Scientist: One acidic side chain stands out at this site: an aspartate on a target strand, followed directly by two arginines. The target is the hydroxyphenylacetyl-CoA thioesterase PaaI, and the binder is a minibinder of 94 residues.

Target sequence: MAETAIPGVAHHILENDYASEWMGIEVLTLSDGHATIRMTLRQEMLNGFGMAHGGMIFAFADSAFALACNPASPADPDSITVAAGVDINFLKPAYQGQVITAVADRRSSAGRSGLYDIQIFAADPGAQLPGELIAEFRGRSRTISKK
Starting binder: SKLNIKEARIEEVEEGRFRLVLDLESGGQVQLPFNFKPEQKSVQIAILGATEEDRDKLLKAFEDFAKKEGLKLAEFEFVESRTGITYYQVVLER

Predicted starting complex, target first:
Amino acid sequence: MAETAIPGVAHHILENDYASEWMGIEVLTLSDGHATIRMTLRQEMLNGFGMAHGGMIFAFADSAFALACNPASPADPDSITVAAGVDINFLKPAYQGQVITAVADRRSSAGRSGLYDIQIFAADPGAQLPGELIAEFRGRSRTISKK
Amino acid sequence: SKLNIKEARIEEVEEGRFRLVLDLESGGQVQLPFNFKPEQKSVQIAILGATEEDRDKLLKAFEDFAKKEGLKLAEFEFVESRTGITYYQVVLER
């Protein structure tokens, strides 16, 4: 039984992920190299200007990145894939009550390295989802042995 | 919150990239992207906020898609999470 209660598609890396549970992450789609996740912005996630804290958007995108690069049924079960480097560009602010969606996609891979784009969207309550692009996250991954 | 689906369909955005489109009774719309490229063996999808009243519309959309793409609809299950959120869990396989 997983320690955390994270709704949606199950994945073992989330079983003790209290950070994702605290954020209220919901997992919508998973396949090898792809993840779509969602959460709702709460007051505790805002900066002093009343906008989503950049660090909270970063943490959200990082969760999508981890899910995209570590499929539940990996080709090599003796390996894990970790972040080797990331950057994020903030394009628009987001506000309390908005529904935030991250869509992670593998763009390329070579050997033990992968390149992923994560697009982050925001929509007002009741609006069409996923809404407008607010940030872009690029992740470089490295596959290593679990030994 | 409950979705109350009026119509469900799956659209191809480009080869191997799709989206589930849900038109809601409220007049809103939800789009849920997913990938299923030739090298992938499966995709898992959770339609959060769906209730048993949405079953037939969702099932028809996924059955039609699976037939069109030559895929197996391996799972189509109603789930209630430990936090009380309801959804359909869907698995498509080659």

Colleague: That aspartate is Asp105, and the binder's Arg17 forms a salt bridge with it. Elsewhere, binder strands 3 and 4 lie along target residues 28 to 31 and the loop near Leu129. Everything here is computed: a structure prediction model supplies the poses, and its interface score, not an assay, decides how each design fares. Each design is compared with the best so far, the parent.

Scientist: Where does the Arg17Asn plus Val30Leu design land relative to the parent in the predictions?

Colleague: Below it, so the parent stays. In strand 2, Arg17 pairs with the target's Asp105, though it also sits near the like-charged Arg107. Asn17 makes no steady contact. In strand 3, Leu30 still touches Leu129, as Val30 does. Losing the charge pair is the likelier cause, but the edits are not separated.

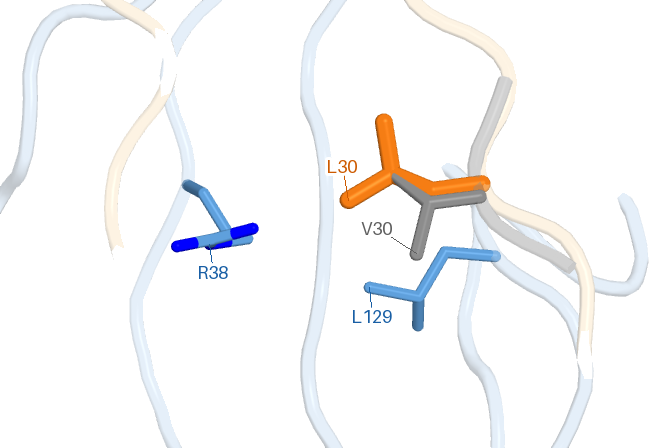
Close-up of Val30Leu, with the old side chain gray, the new one orange and the target's Arg38 and Leu129 blue. Only one of the repeated predictions is pictured each time, with dashes for its possible hydrogen bonds; the discussion ignores those that don't recur across predictions.

Scientist: If you have time, could you check for me whether Gln31Asn with Ala46Arg gives the target a stronger predicted partner?

Colleague: No, a much weaker one by prediction; the parent stays. Gln31, in strand 3, shares a backbone hydrogen bond with the target's Leu129. Ala46, in strand 4, touches Gly8 and bonds backbone to backbone with Leu28. The model finds no reliable placement for the variant, so its contacts are unknown. A long, charged arginine probably suits the small space by Gly8 poorly.

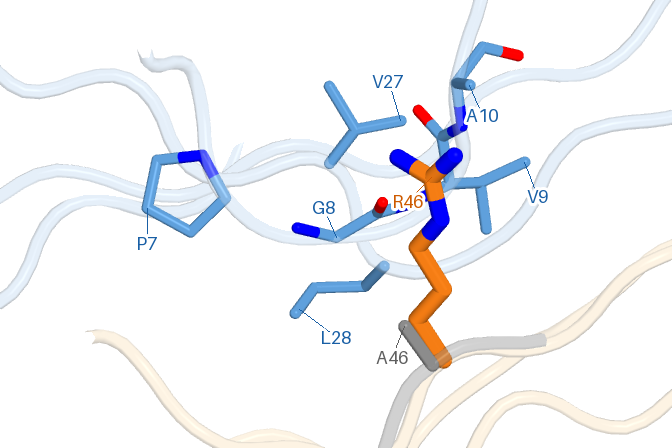
Close-up of Ala46Arg, laid onto the earlier design's pose, near the target's Gly8, Val9 and Leu28.

Scientist: Is the binder's predicted binding improved by Ile45Val and Arg82Glu?

Colleague: It appears not; the prediction is about the same, and the parent stays. In strand 4, Val45 keeps Ile45's contact with the target's Thr29. In a loop, Arg82's side chain hydrogen-bonds to the backbone of Ala2 and Thr4 and rests on Ala5, while Glu82 only grazes Ala5. Those lost bonds may matter little, unless the two edits offset each other.

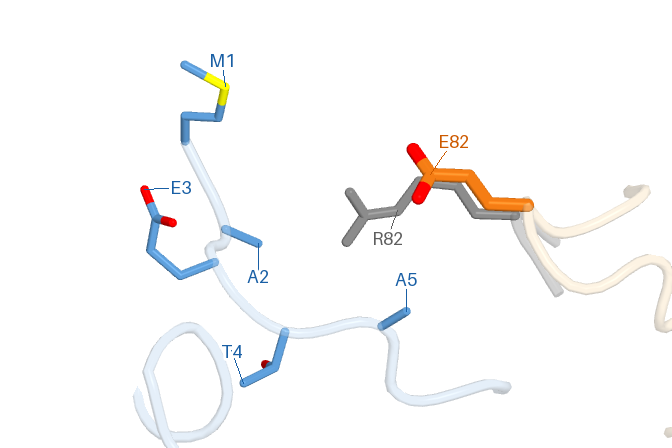
Close-up of Arg82Glu near the target's Ala2, Thr4 and Ala5.

Scientist: Do Phe34His and Gln44Arg cost us anything in predicted binding?

Colleague: Yes, a large predicted loss; the parent stays. Phe34, in strand 3, lies against the target's Thr29. Gln44, in strand 4, touches Val9 and shares a backbone hydrogen bond with Leu30. The variant has no dependable pose. Both edits put more polar or charged groups beside largely uncharged surface, which may be the trouble.

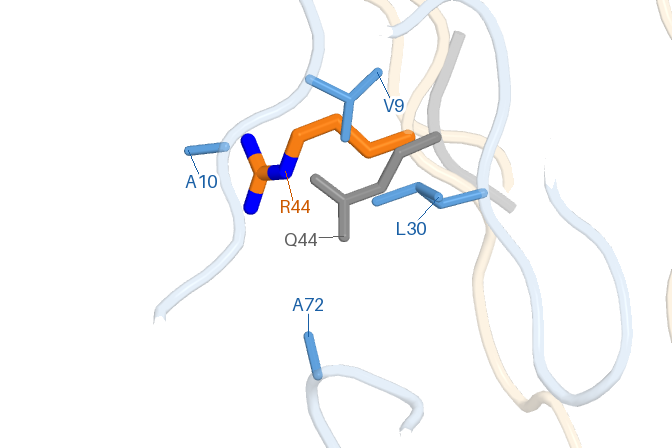
Close-up of Gln44Arg, laid onto the earlier design's pose, near the target's Val9, Leu30 and Ala72.

Scientist: Would Ile45Arg together with Leu48Ile disrupt predicted binding?

Colleague: Yes, severely, according to the model; the parent stays. Ile45 touches the target's Thr29, and Leu48, also in strand 4, covers Glu26 and Leu28. The new contacts can't be read, because the pose is unreliable. Leu48Ile is a mild change, so the charge at 45 is the likelier problem, though nothing isolates it.

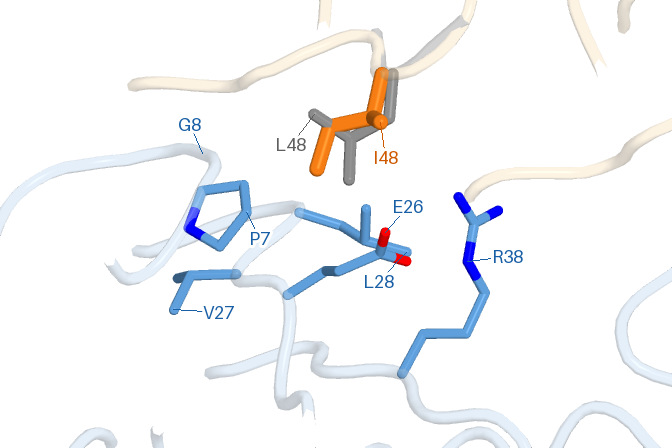
Close-up of Leu48Ile, laid onto the earlier design's pose, near the target's Glu26, Leu28 and Arg38.

Scientist: And Gln44Ala with Leu48Asn: where does that land in the predictions?

Colleague: Far below the parent, which stays. Ala44 keeps both the contact with the target's Val9 and the backbone bond with Leu30. Asn48 hydrogen-bonds to Glu26 and still touches Leu28. The listed contacts don't explain so large a drop; swapping a greasy side chain for a polar one at 48 may contribute.

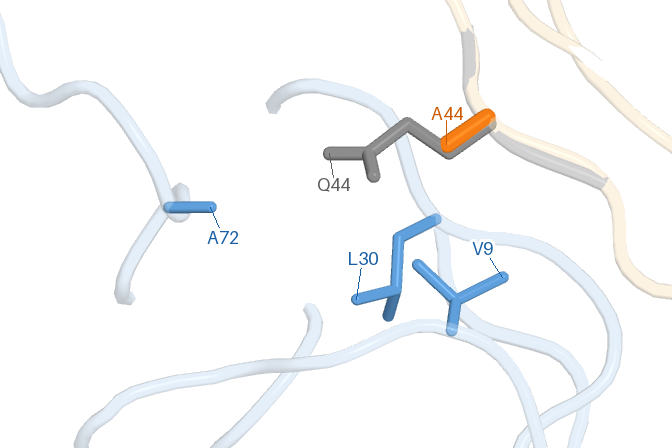
Close-up of Gln44Ala near the target's Val9, Leu30 and Ala72.

Scientist: Could you check whether Pro33Glu and Gln44Glu make a stronger predicted partner?

Colleague: No, a far weaker one is predicted, and the parent stays. Pro33, in strand 3, uses its backbone to hydrogen-bond to the target's Thr29 and Thr36, and its ring touches Thr36 and Val103. Gln44 sits by Val9 and Leu30. With both changed, no trustworthy pose emerges. Two new negative charges among mostly neutral neighbors are a plausible cause.

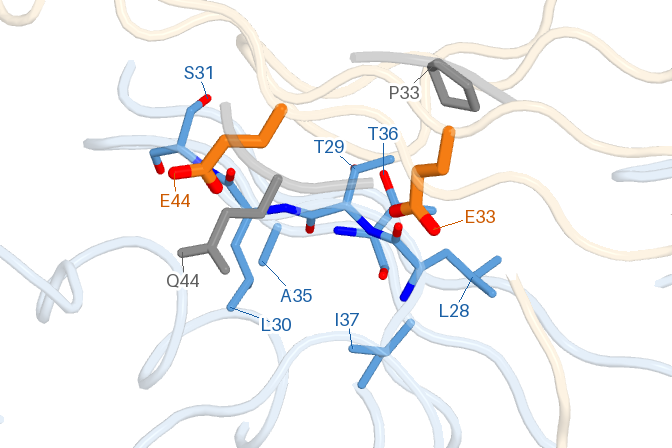
Close-up of Pro33Glu and Gln44Glu, laid onto the earlier design's pose, near the target's Thr29, Leu30 and Thr36.

Scientist: Is predicted binding improved by Ile45His and Leu48Tyr?

Colleague: It appears not; it worsens greatly in the model, and the parent stays. These edits replace the side chains that touch the target's Thr29, and Glu26 and Leu28. The variant's placement is too uncertain to read. Both newcomers are aromatic and more polar, so a poor fit is likely, but the blame can't be divided.

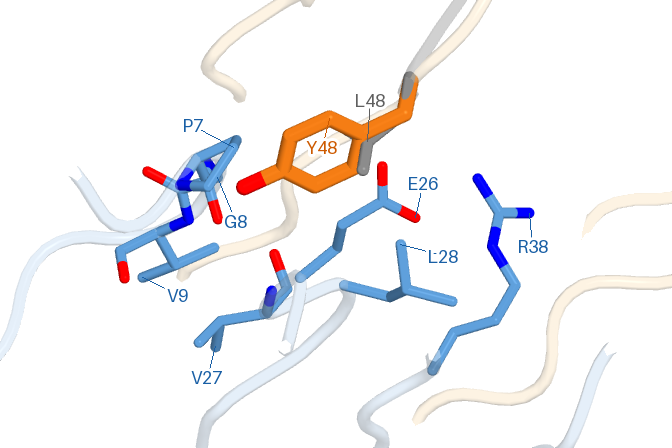
Close-up of Leu48Tyr, laid onto the earlier design's pose, near the target's Glu26, Leu28 and Arg38.

Scientist: What about Leu32Phe plus Phe34Tyr? Any cost in predicted binding?

Colleague: Yes, a heavy one in the predictions; the parent stays. In strand 3, Leu32 touches the target's Leu28 and Thr29; Phe32 keeps only Leu28. Tyr34 still meets Thr29. Pro33 loses Val103, while Arg82 gains a salt bridge with Glu21. These shifts look too small for the drop. Both new side chains are larger, so crowding is possible.

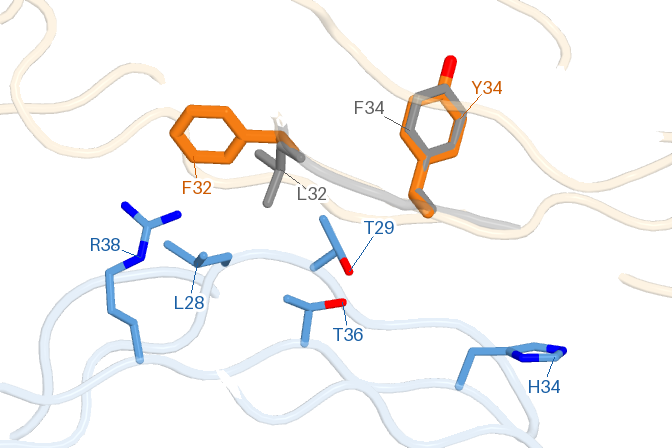
Close-up of Leu32Phe and Phe34Tyr near the target's Leu28, Thr29 and Arg38.

Scientist: Would Ile45Leu with Leu48Ala disrupt predicted binding?

Colleague: Yes, strongly, by the model's reckoning; the parent stays. Leu45 still touches the target's Thr29, but Ala48 merely brushes Glu26, Leu28 and Arg38. Pro33 also loses its backbone bond to Thr36, and Arg82 gains a salt bridge with Glu21. The small alanine probably gives up too much greasy contact.

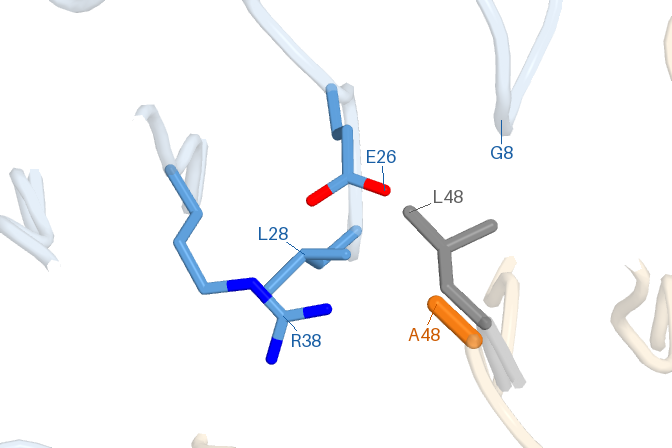
Close-up of Leu48Ala near the target's Glu26, Leu28 and Arg38.

Scientist: Where does Ile45Arg paired with Leu48Phe land in the predictions?

Colleague: Far below the parent, which stays. The starting contacts are again Ile45 with the target's Thr29, and Leu48 with Glu26 and Leu28. No firm pose replaces them. Arginine at 45 again accompanies a large loss, which fits a dislike of charge there, but the bulkier Phe48 could share the blame.

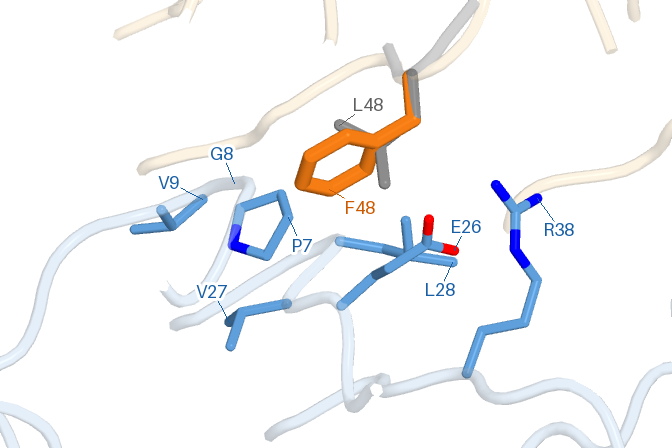
Close-up of Leu48Phe, laid onto the earlier design's pose, near the target's Glu26, Leu28 and Arg38.

Scientist: Could you see whether Ala46Asp and Arg82Asn give a stronger predicted partner?

Colleague: No, a much weaker one in the predictions; the parent stays. The whole pose shifts. Position 46 now bonds backbone to backbone with the target's Leu30 instead of Leu28, and loses Gly8. Asn82 has no steady contact. Val30 and Gln31 let go of Leu129, outweighing new contacts such as Leu48 with Val27. A charged group at 46 may be what the original placement can't accommodate.

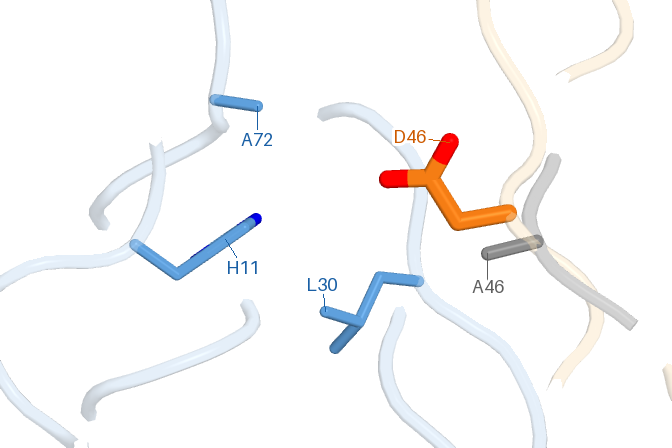
Close-up of Ala46Asp, with the old binder laid onto the new pose, near the target's His11, Leu30 and Ala72.

Scientist: Is predicted binding improved by Val30Thr and Phe34Leu?

Colleague: It appears not; the model has it worse, and the parent stays. Thr30 only skims the target's Leu129, and Leu34 only skims Thr29. Nearby, Leu32 and Ile45 also lose Thr29, and Pro33 loses its backbone bond to Thr36. Less greasy surface at 30 and no aromatic ring at 34 may both weaken the fit.

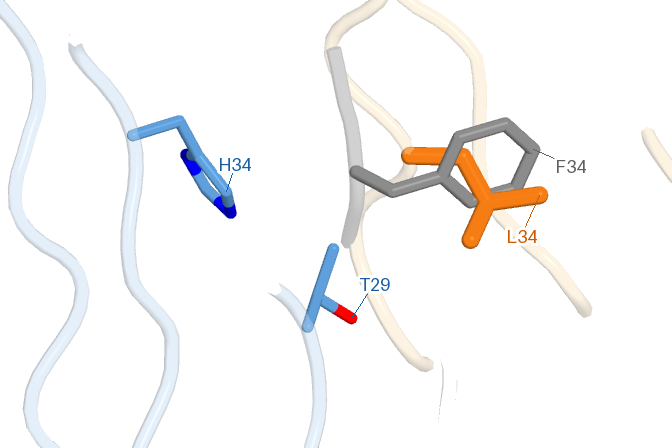
Close-up of Phe34Leu near the target's Thr29 and His34.

Scientist: Do Leu32Lys and Gln44Ser cost anything in predicted binding?

Colleague: Yes, a great deal, in the predictions; the parent stays. Lys32 gives up Leu28 and Thr29 and sits near the target's Arg38, a like charge that probably repels it. Ser44 keeps Val9 and the backbone bond with Leu30. Gln29 and Val30 lose the loop at Gln128 and Leu129, despite new contacts with Pro7 from Ser81 and Tyr87.

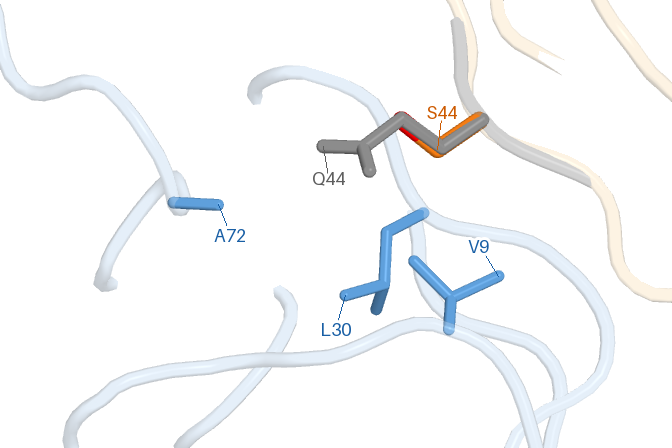
Close-up of Gln44Ser near the target's Val9, Leu30 and Ala72.

Scientist: Would Leu48Tyr disrupt predicted binding when it comes with Ile85Val?

Colleague: Yes, badly, as modelled; the parent stays. Ile85, in strand 6, touches the target's Pro7, while Leu48 covers Glu26 and Leu28. The variant's pose is not reliable enough to show what replaces them. Ile85Val is a modest trim, so the bulky, more polar Tyr48 is the likelier culprit, though this is not isolated.

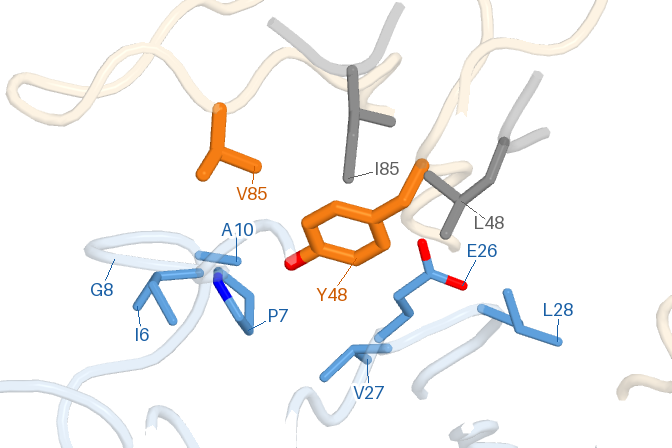
Close-up of Leu48Tyr and Ile85Val near the target's Pro7, Glu26 and Leu28.

Scientist: Where does Arg19Val with Asn35Ser land in the predictions?

Colleague: Above the parent, so both edits carry forward. Position 19, in strand 2, has no steady target contact before or after. In strand 3, Ser35 keeps Asn35's backbone bond to the target's Ser31 and its contact with His34, but loses the hydrogen bond to Asp105. Arg82 gains a salt bridge with Glu3; Pro33 loses contact with Thr36. The contacts don't clearly explain the gain.

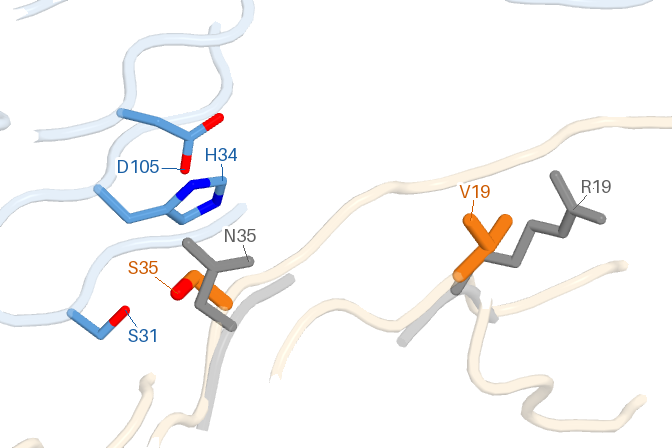
Close-up of Asn35Ser and Arg19Val near the target's Ser31, His34 and Asp105.

Scientist: Starting from that new parent, do Val43Asn and Gln44Arg give a stronger predicted partner?

Colleague: No, a far weaker one is predicted, so the parent keeps Val43 and Gln44. In strand 4, Asn43 still touches the target's Ser31, as Val43 does. Arg44 loses Val9 and the backbone bond with Leu30, which it now only grazes. The long, charged side chain likely fits poorly beside those greasy residues.

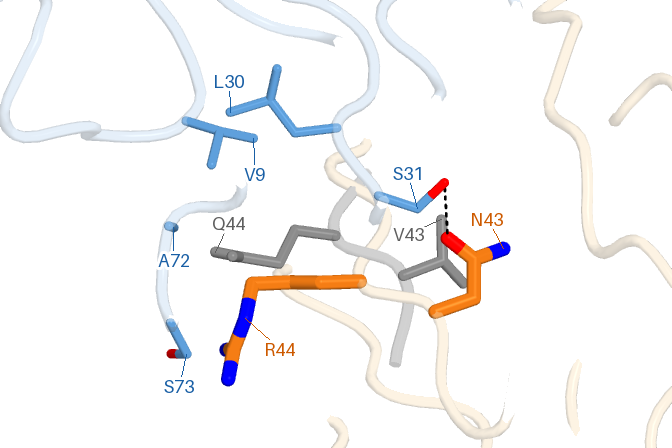
Close-up of Gln44Arg and Val43Asn near the target's Val9, Leu30 and Ser31.

Scientist: Is predicted binding improved by Gly28Val and Gln40Ile?

Colleague: It appears so; the model ranks it better, and both edits are kept. Gly28, in strand 3, has no steady contact, whereas Val28 touches the target's Gln128. In a loop, Gln40's side chain hydrogen-bonds to Ser31 and the backbone of Asp32; Ile40 gives these up and rests on Asp32. Ser35 now hydrogen-bonds to Asp105, while Gln29 loses one bond to Gln128. Extra side-chain contact at 28 may help, but the edits are not separated.

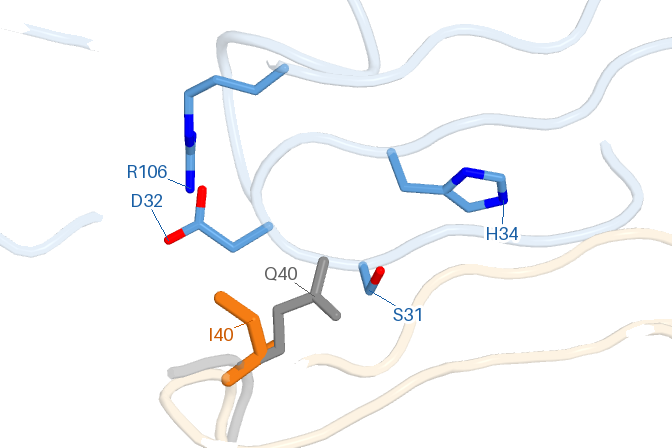
Close-up of Gln40Ile near the target's Ser31, Asp32 and Arg106.

Scientist: So which design is the overall best?

Colleague: This one, carrying Arg19Val, Asn35Ser, Gly28Val and Gln40Ile. It is predicted to be far better than the start, with a confident modelled interface.

Final binder: SKLNIKEARIEEVEEGRFVLVLDLESGVQVQLPFSFKPEIKSVQIAILGATEEDRDKLLKAFEDFAKKEGLKLAEFEFVESRTGITYYQVVLER

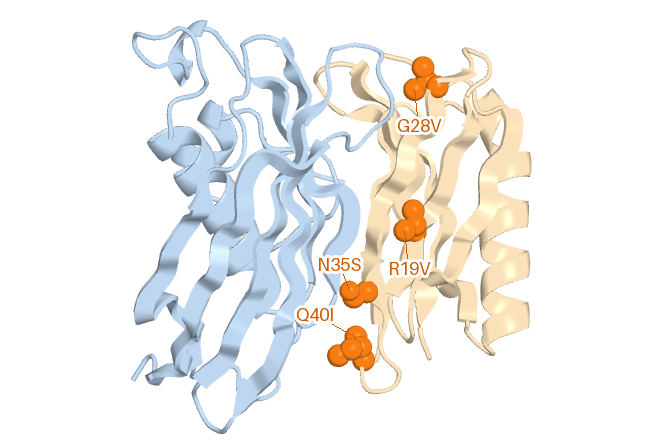
The whole final complex, with the target pale blue, the binder pale orange and the side chains that differ from the start as orange spheres.

Scientist: What does this target want from a binder, then?

Colleague: The predictions favor a mostly greasy, closely fitted surface on strands 3 and 4, held by backbone hydrogen bonds to the target's residues 28 to 31 and Leu129. Leu48 looks least replaceable: Ile, Asn, Tyr, Ala and Phe all appear in designs that fall far, though always beside another edit. Leu32 and Phe34 also look best kept. At 45, valine is tolerated, while arginine and histidine appear only in losing designs.

Keep 46 small, since both charged replacements come with large losses. Keep Gln44 too: Arg, Glu, Ala and Ser all accompany big drops, even where the contacts survive. A positive charge at 17, facing Asp105, seems worth holding.

There is freedom at the edges. Ser35, Val28 and Ile40 sit in improved designs, and position 82 may tolerate change. Above all, avoid putting charge into the greasy center, and remember that paired edits leave each single effect uncertain.